The target is a bacterial ABM domain-containing protein.

Target sequence: MSIGRVTVLEFQSPEDVDAAEAYYEKIRDQAFPTLELVLNIRTGPTSLMSIATYPSYDAAARNLPARQVFQKEVRARVTDTFYHEGDITYFFQNAVPVVEKERQP

Starting nanobody, numbered sequentially along the chain: QVQLQESGGGLVQAGGSLRLSCKASGIILSNFDVTWYRQAPGKERELVALIFGSGSRYTVDSVKGRFTISRDNVQNTVYLEMNNLKPEDTAVYYCNAFGFRLADEYWGQGTQVTVSS

The predicted pose of the binder on its target:
Amino acid sequence: MSIGRVTVLEFQSPEDVDAAEAYYEKIRDQAFPTLELVLNIRTGPTSLMSIATYPSYDAAARNLPARQVFQKEVRARVTDTFYHEGDITYFFQNAVPVVEKERQP
Amino acid sequence: QVQLQESGGGLVQAGGSLRLSCKASGIILSNFDVTWYRQAPGKERELVALIFGSGSRYTVDSVKGRFTISRDNVQNTVYLEMNNLKPEDTAVYYCNAFGFRLADEYWGQGTQVTVSS
């Protein structure tokens, strides 16, 4: 069954959060081919919570070397981190796309 | 000085059992993702089992139900319990520790497992 990994990161600066996300976007499709969904939440100016989902622990484990490369690349930007992973036991998504980009005047 | 020391390998008959140990000094293994890899002659190194720093565990399908990974925080040791061993399990088994906080990575020297038919 699907699993989720929750990673919480504290960065040196807001610019470091931006840089880490830009790097992730650049490599995401090549590095993490089994990824189903990733959701990043800025919980503060230098704080990021990332939720990634995979169809199984096997699928997530196949991406482990690439995840470690990412962690090494962003290491200098990060001051603290922790993570948890486990089975996704409840999922609901409304049909309304609340995460669509807001139009600017 | 960080060291990972594997032990518990050896020669065993098919159907037999072994327990591999990866004992660490210089780091606390519960702060690391710890992975057992194996490499058979002429083959690429492959992931076998993983215990995350959180304690969540994973084994690949080819050994699921036969191999179990575990951690003893008092002994600072990760184990691989291998049951119902088959000749295709013959390989050098390596312990790897990867620290998410510092992105530091350590490898043991490996321990040979040989399963005779």
């Amino acid at each position: 069954m699907s699993i989720g990994r929750v990673t919480v990161l504290e960065f040196q600066s807001p610019e470091d959060v931006d840089a880490a996300e830009a790097y992730y976007e650049k490599i995401r499709d090549q590095a993490f081919p089994t990824l189903e969904l990733v959701l990043n939440i800025r919980t503060g100016p230098t704080s990021l919570m990332s939720i990634a989902t995979y169809p199984s622990y096997d699928a997530a484990a196949r991406n482990l070397p690439a995840r470690q490369v990412f962690q090494k690349e962003v290491r200098a930007r990060v001051t603290d981190t922790f993570y948890h992973e486990g089975d996704i036991t409840y999922f609901f998504q409304n049909a309304v796309p609340v995460v669509e980009k807001e139009r600017q005047p | 000085q960080v060291q990972l020391q594997e032990s518990g390998g050896g020669l065993v008959q098919a159907g037999g059992s072994l327990r591999l140990s990866c004992k660490a000094s210089g780091i606390i293994l519960s702060n690391f993702d710890v992975t057992w890899y194996r490499q058979a002659p002429g083959k690429e190194r492959e992931l076998v089992a993983l215990i995350f720093g959180s304690g969540s565990r994973y084994t690949v399908d080819s050994v699921k139900g036969r191999f179990t990974i575990s951690r003893d925080n008092v002994q600072n040791t990760v184990y691989l319990e291998m049951n119902n061993l088959k000749p295709e399990d013959t390989a050098v088994y390596y312990c790897n520790a990867f620290g998410f906080r510092l992105a530091d990575e350590y490898w043991g020297q490996g321990t040979q497992v040989t399963v005779s038919s």

Every structure and effect described here comes from a computed prediction of the interface, not from a measurement.

The first mutant is T35F/F100L. In the starting binder, which serves as the template, T35 in CDR1 only grazes the target's L64, while F100 in CDR3 rests against the target's Y83. Predicted affinity after these substitutions is reduced, so the template stays. The mutant has no reliable placement on the target, which leaves open whether the trouble is added bulk at 35 or the missing aromatic ring at 100.

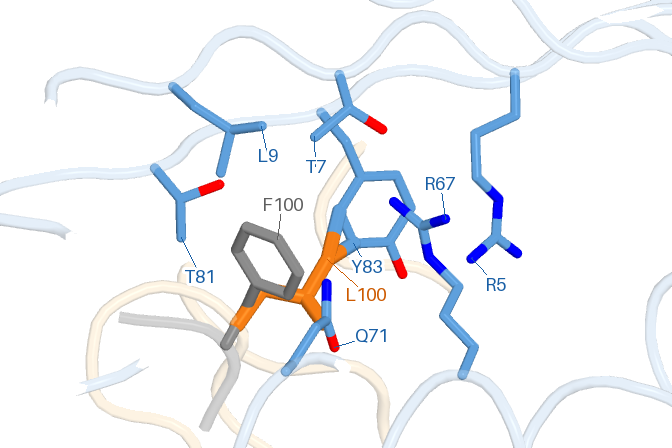
F100L near the target's Q71, T81 and Y83, with the old side chain gray, the new one orange and target residues blue. Only one of the repeated predictions is pictured each time, with dashes for its possible hydrogen bonds; the text counts only contacts that most of the models share.

F98S/F100Y changes both CDR3 phenylalanines. F98 lies across Q68, Q71 and K72 on a target helix, and F100 meets the target's Y83. This pair leaves predicted affinity greatly diminished versus the template. The binding geometry becomes uncertain. A small serine probably cannot cover the helix as a ring does, though the hydroxyl added at 100 may also contribute.

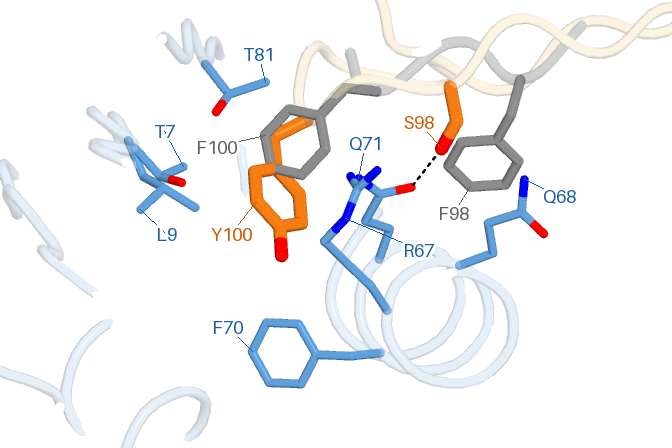
F98S/F100Y beside the target's R67, Q68, Q71 and T81.

D33Y/S56A replaces two hydrogen-bonding residues: D33, which bonds to and leans on the target's Y83, and S56 in CDR2, which bonds to the target's E85. Once both are changed, the binder is expected to grip more loosely than the template does. No dependable complex emerges, so there are no contacts to show which substitution is responsible.

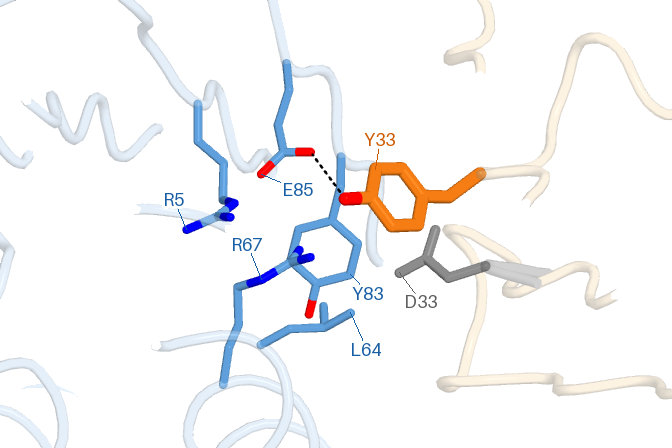
D33Y among the target's L64, R67, Y83 and E85.

S56R changes only the serine that bonds to the target's E85. If this substitution were made, binding is predicted to be much improved, and the mutant becomes the template. R56 lies against the target's Y57 and hydrogen bonds to it. Elsewhere, the binder's framework K64 gains a salt bridge to the target's D58, and R101 gains a backbone-to-backbone hydrogen bond with the target's T81.

In exchange, the binder's S54 loses its bond to the target's E85, and its Y58 gives up contact with the target's Y57 and a hydrogen bond to D58. Arginine probably suits this spot because it is long enough to lie along an aromatic ring and brings positive charge to an acidic neighborhood.

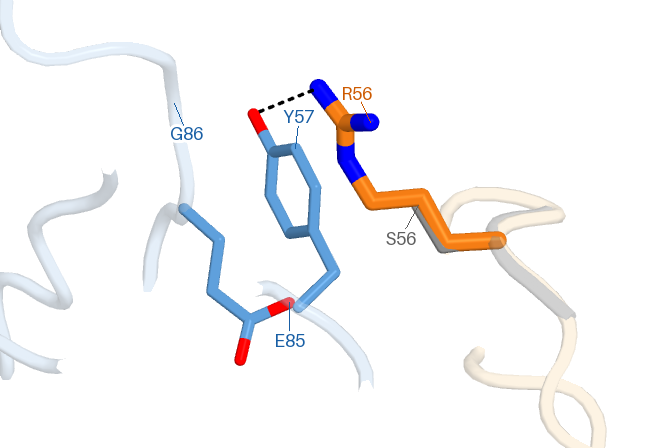
S56R with the target's Y57, E85 and G86, the old binder laid onto the new pose.

L50H/R56H puts two histidines into CDR2, where L50 touches the target's L64 and R56 engages its Y57. Predicted affinity after the change is sharply reduced. Both histidines keep those neighbors, but the hydrogen bond to the target's Y57 goes, as does R101's backbone bond. New hydrogen bonds from S54 to the target's E85 and from the L102 backbone to its R75 do not compensate. Histidine is likely too polar at 50, too short and weakly charged at 56, or both.

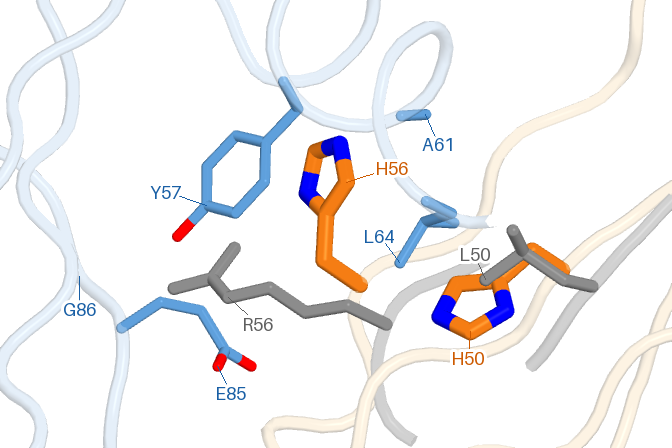
L50H/R56H near the target's Y57, A61, L64 and E85.

Y58L/R101E alters two loops. Y58 sits against the target's D58 and A61, while R101 has a salt bridge to the target's D80 and the backbone bond to its T81. Modelled affinity falls far below the template's, and the mutant cannot be placed with confidence. Putting a glutamate opposite an aspartate plausibly turns attraction into repulsion, but losing the ring at 58 could matter too.

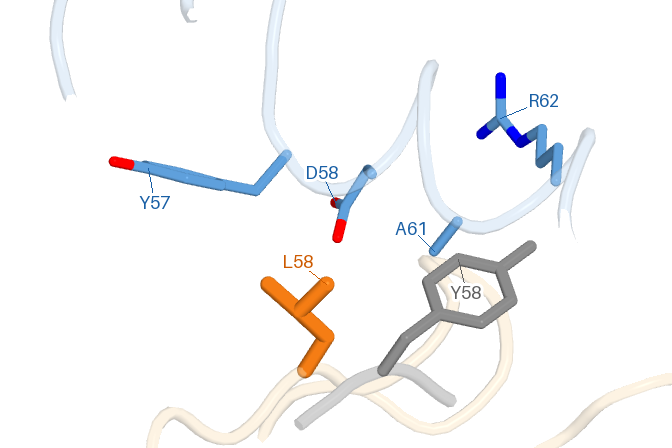
Y58L beside the target's Y57, D58, A61 and R62.

R56S/L102Y restores serine in place of the arginine on the target's Y57, and enlarges L102, which only brushes the target's R75 and T79. With these substitutions, the binder is expected to hold the target more loosely than the template does. S56 touches the target's Y57 and bonds again to its E85, Y102 stays peripheral, and R101's backbone bond disappears. Given what S56R did alone, undoing it is the likely cause.

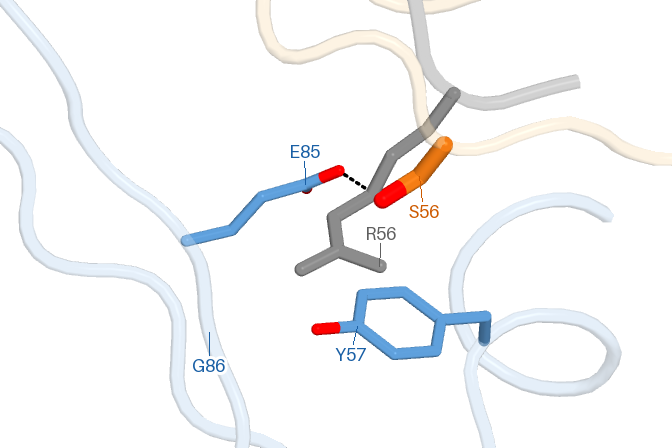
R56S with the target's Y57, E85 and G86.

F52M/L102Y pairs the same peripheral tyrosine with a change at F52, which in the template contacts the target's A61, L64 and Y83. If both were made, binding would be expected to improve, and they join R56 in the new template. M52 keeps only the contact with the target's Y83, Y102 still just skims the surface, and R101's backbone bond is lost. These contacts do not explain the gain. A flexible methionine may fit more easily than a rigid ring, but neither substitution is tested alone.

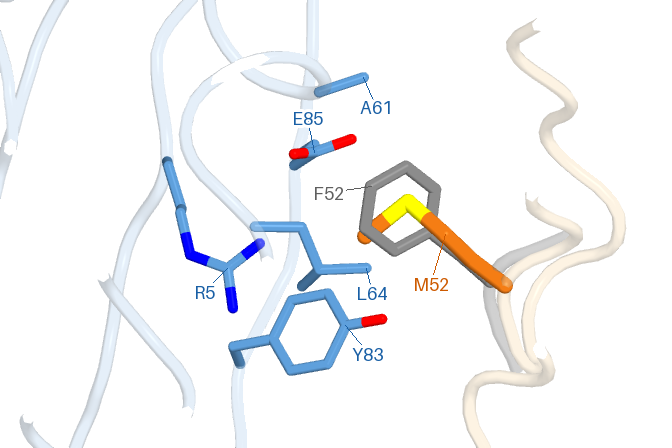
F52M among the target's A61, L64, Y83 and E85.

R57P/D104K changes two binder residues at the fringe: R57 lightly touches the target's D58, and D104 its R75. Computed affinity after this pair is greatly reduced. P57 grazes the target's A61, and K104 finds no steady partner. The backbones of F100 and A103 lose hydrogen bonds to the target's Q71 and R75, although D33 gains a salt bridge to its R67 and F100 reaches its T81. Proline may strain CDR2, or a lysine near the positively charged helix may displace CDR3.

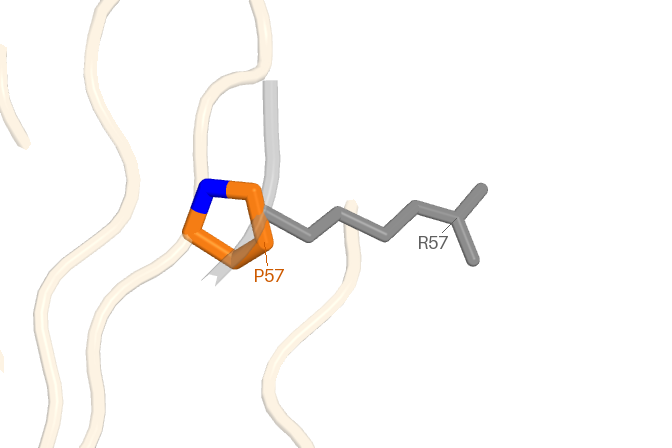
R57P, with no target residue close enough to be drawn.

F98L/F100R returns to the CDR3 rings. F98 covers the target's Q68, Q71 and K72, and F100 touches its Y83 while bonding to Q71 through the backbone. Predicted affinity ends up much diminished versus the template, with no trustworthy pose. Leucine may cover too little of the helix, and arginine may be unwelcome near the target's R67.

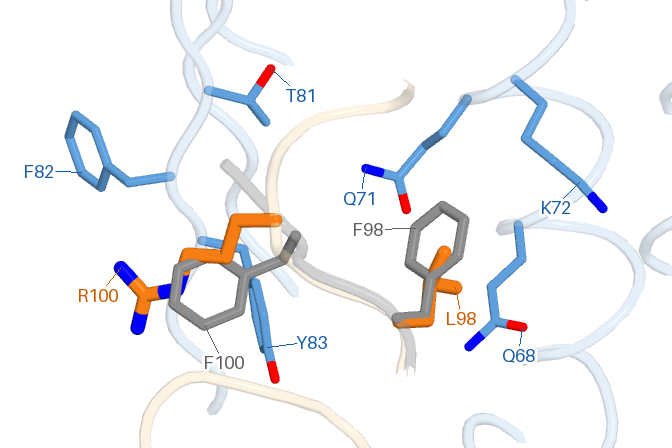
F98L/F100R laid onto the template's pose, with the target's Q68, Q71, K72 and Y83.

F100W enlarges the ring that meets the target's Y83. Once it is made, the binder is predicted to grip about as tightly as the template, which stays in place. W100 keeps the backbone bond to the target's Q71 and spreads over its T81, F82 and Y83, while R101 regains a backbone bond to T81. There seems to be room for a larger aromatic, though the extra contact brings no clear benefit.

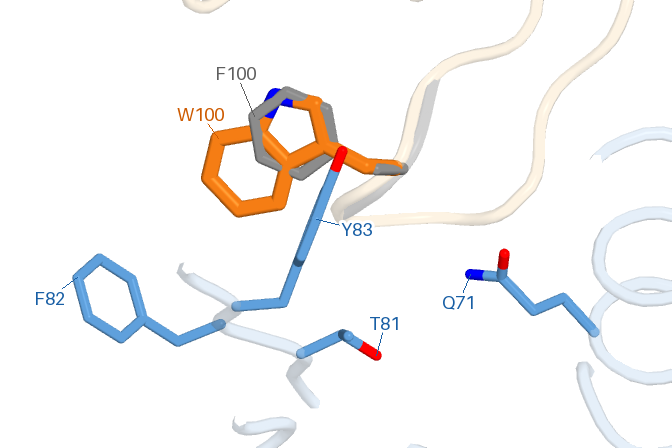
F100W beside the target's Q71, T81, F82 and Y83.

R101Q removes the charge from the arginine that pairs with the target's D80. If it were made, binding would be expected to stay about the same, so the template keeps R101. Glutamine hydrogen bonds to the same aspartate, which suggests that a neutral polar partner can stand in for the salt bridge.

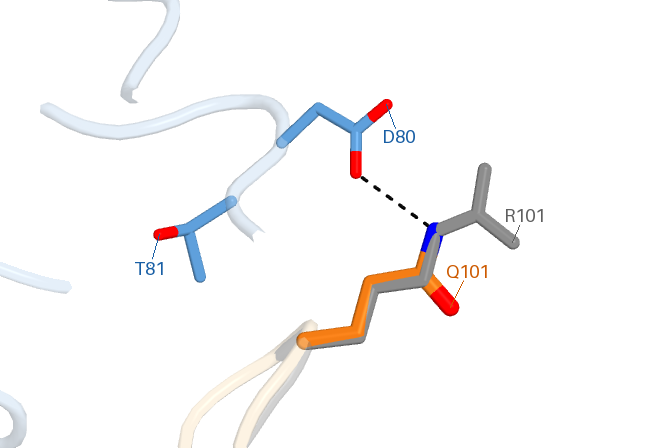
R101Q with the target's D80 and T81.

E105W replaces the CDR3 glutamate that forms a salt bridge with the target's K72. Predicted affinity after this single substitution drops steeply. W105 lies against the target's Q68 and K72, but F98 loses its contact with that lysine and F100 loses its backbone bond to the target's Q71. A new salt bridge from D104 to the target's R75 is not enough. The glutamate probably supplies an important charge pair, and the bulky replacement may also unsettle the loop.

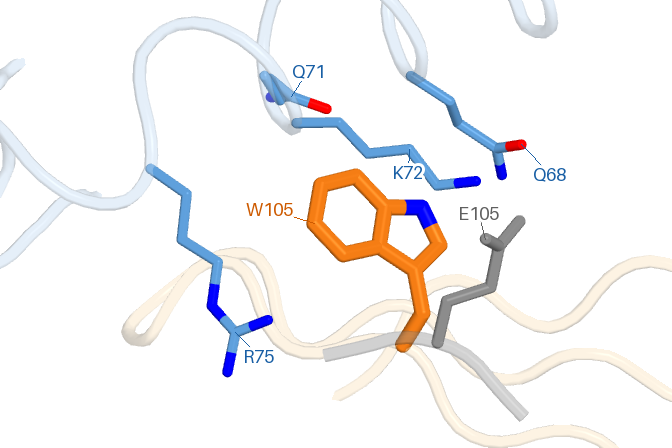
E105W near the target's Q68, Q71, K72 and R75.

T35I/F98Y makes the threonine at the edge of the target's L64 more hydrophobic and adds a hydroxyl to the ring over its Q68, Q71 and K72. Modelled affinity is far lower than the template's. I35 now sits against the target's L64. Y98 hydrogen bonds to the target's Q71 but no longer covers Q68 or K72, F100 loses its backbone bond, and A103 stops resting on the target's Q71 and R75. The hydroxyl may pull CDR3 out of position, though the isoleucine could share the blame.

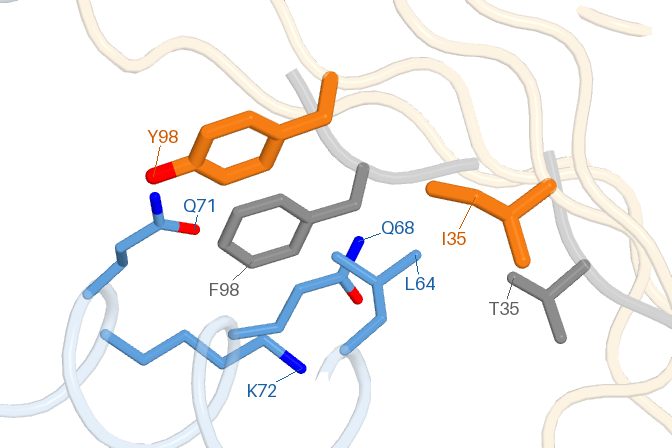
T35I/F98Y with the target's L64, Q68, Q71 and K72.

R56Q/Y58R moves the positive charge along CDR2. In the current template, R56 lies on the target's Y57 and forms a salt bridge with its E85, while the binder's Y58 covers the target's D58, A61 and R62. With both changes, the predicted grip is looser than the template's. Q56 touches the target's Y57 and E85 and bonds to the E85 backbone. R58 takes over the salt bridge, contacts the target's Y57 and A61, and bonds to the Y57 backbone. The cost may lie in leaving the target's D58 and R62 uncovered and losing the salt bridge made by the binder's K64.

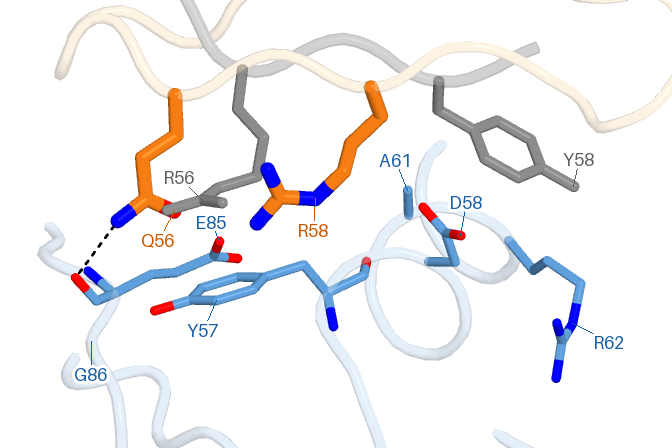
R56Q/Y58R among the target's Y57, D58, A61, R62 and E85.

F98L/F100H swaps the phenylalanine on the target helix for leucine, and the one on the target's Y83 for histidine. If these substitutions were made, binding is predicted to be badly compromised. No convincing pose is available to inspect. Every mutant lacking F98 has fared much worse, which points to that ring, although each also carries a second substitution.

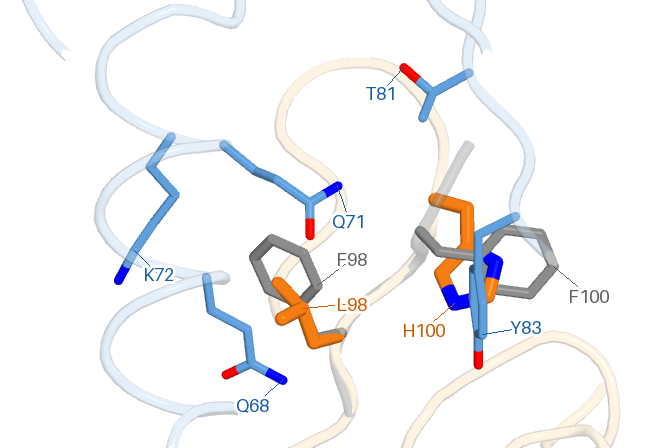
F98L/F100H laid onto the template's pose, with the target's Q68, Q71, K72 and Y83.

D33Y/F100W enlarges two neighbors of the target's Y83: D33 hydrogen bonds to it, and F100 rests on it. Predicted affinity after the pair is greatly reduced. Y33 contacts the target's L64 and Y83 without the hydrogen bond, and W100 touches Y83 but lacks the backbone bond to the target's Q71. The binder's Y58 slips off the target's R62, while R101 gains a backbone bond to its T81. Since F100W alone is neutral, D33Y is the likely problem, perhaps because it crowds the tryptophan.

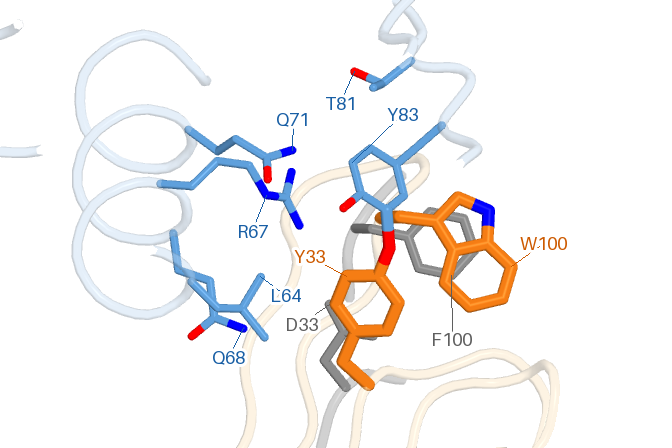
D33Y/F100W near the target's L64, R67, Q71 and Y83.

D104N neutralizes an aspartate in only glancing contact with the target's R75. Predicted affinity is about level with the template's, and the substitution is not carried forward. N104 makes the same light contact, so a negative charge appears unnecessary here.

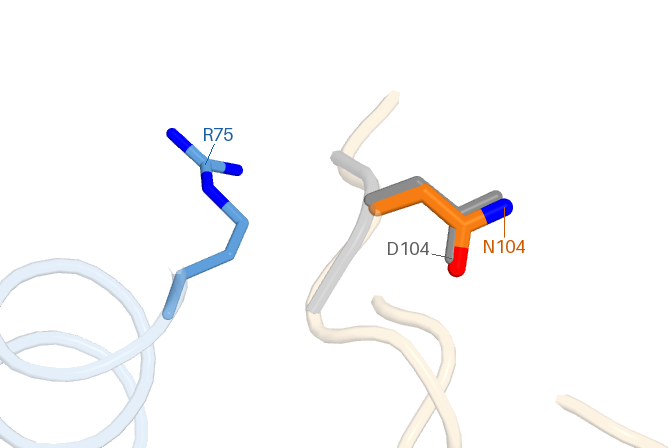
D104N beside the target's R75.

G53F/F100W adds a ring at a CDR2 glycine that hardly reaches the target's Y83, and enlarges the phenylalanine already resting on that tyrosine. Once both are made, the binder is predicted to grip more tightly than the template does, and both are kept. F53 lies against the target's Y83, and W100 now spans its L64, R67, Q68, Q71 and Y83, without the backbone bond to Q71. D33 gains a hydrogen bond to the target's Q68, M52 reaches its L64, and A103 meets its K72. Because F100W alone changes little, the gain seems to depend on F53, either directly or by steering the tryptophan toward the helix.

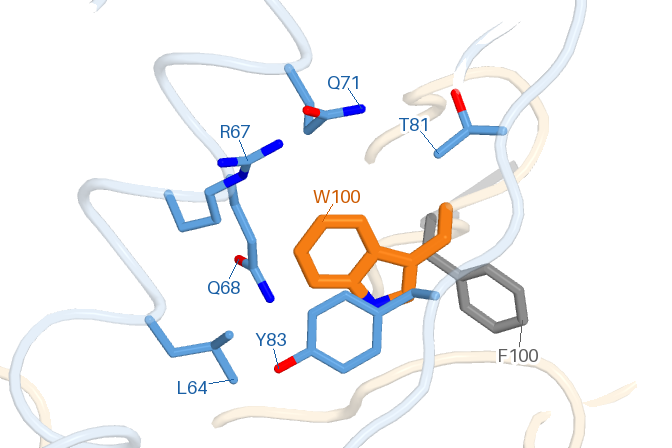
F100W among the target's L64, R67, Q68, Q71, T81 and Y83.

The best design overall is F52M/G53F/S56R/F100W/L102Y, predicted to bind far better than the starting nanobody and modelled with a confident interface.

Its sequence: QVQLQESGGGLVQAGGSLRLSCKASGIILSNFDVTWYRQAPGKERELVALIMFSGRRYTVDSVKGRFTISRDNVQNTVYLEMNNLKPEDTAVYYCNAFGWRYADEYWGQGTQVTVSS

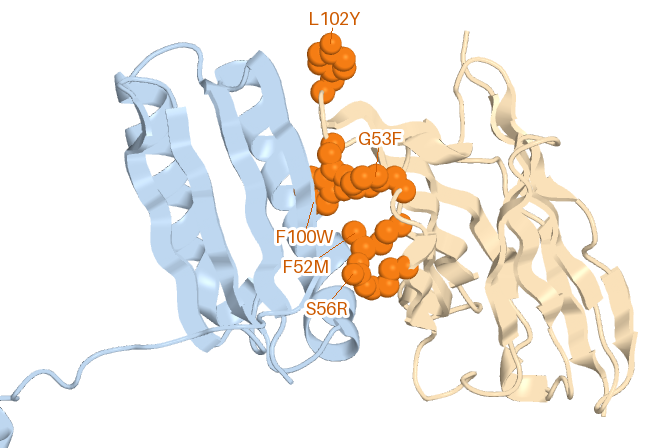
The whole final complex, with the target pale blue, the binder pale orange and side chains that differ from the start as orange spheres.

Against this target, the predictions favor an aromatic and hydrophobic center with matched charges around it. In CDR3, that means phenylalanine at 98 over the target's Q68, Q71 and K72, and phenylalanine or tryptophan at 100 against its Y83, with tryptophan doing best alongside F53. The binder's L50 and M52 cover the target's L64, and a small polar D33 offers a hydrogen bond nearby.

The clearest single-substitution evidence supports arginine at binder position 56, facing the target's Y57 and E85, and glutamate at 105, facing its K72. The binder's Y58 and K64 engage the target's D58. Position 101 accepts arginine or glutamine opposite the target's D80, and 104 accepts aspartate or asparagine.

The predictions argue against trading the charge at 105 for bulk and, on the evidence of double mutants, against replacing F98, putting tyrosine at 33 or enlarging 35. Histidine at 50, proline at 57 and charge reversals at 101 or 104 are suspect on the same less direct grounds. New contacts alone are a poor guide, since several mutants add them yet lose predicted affinity as CDR3's hold on the target helix is disturbed.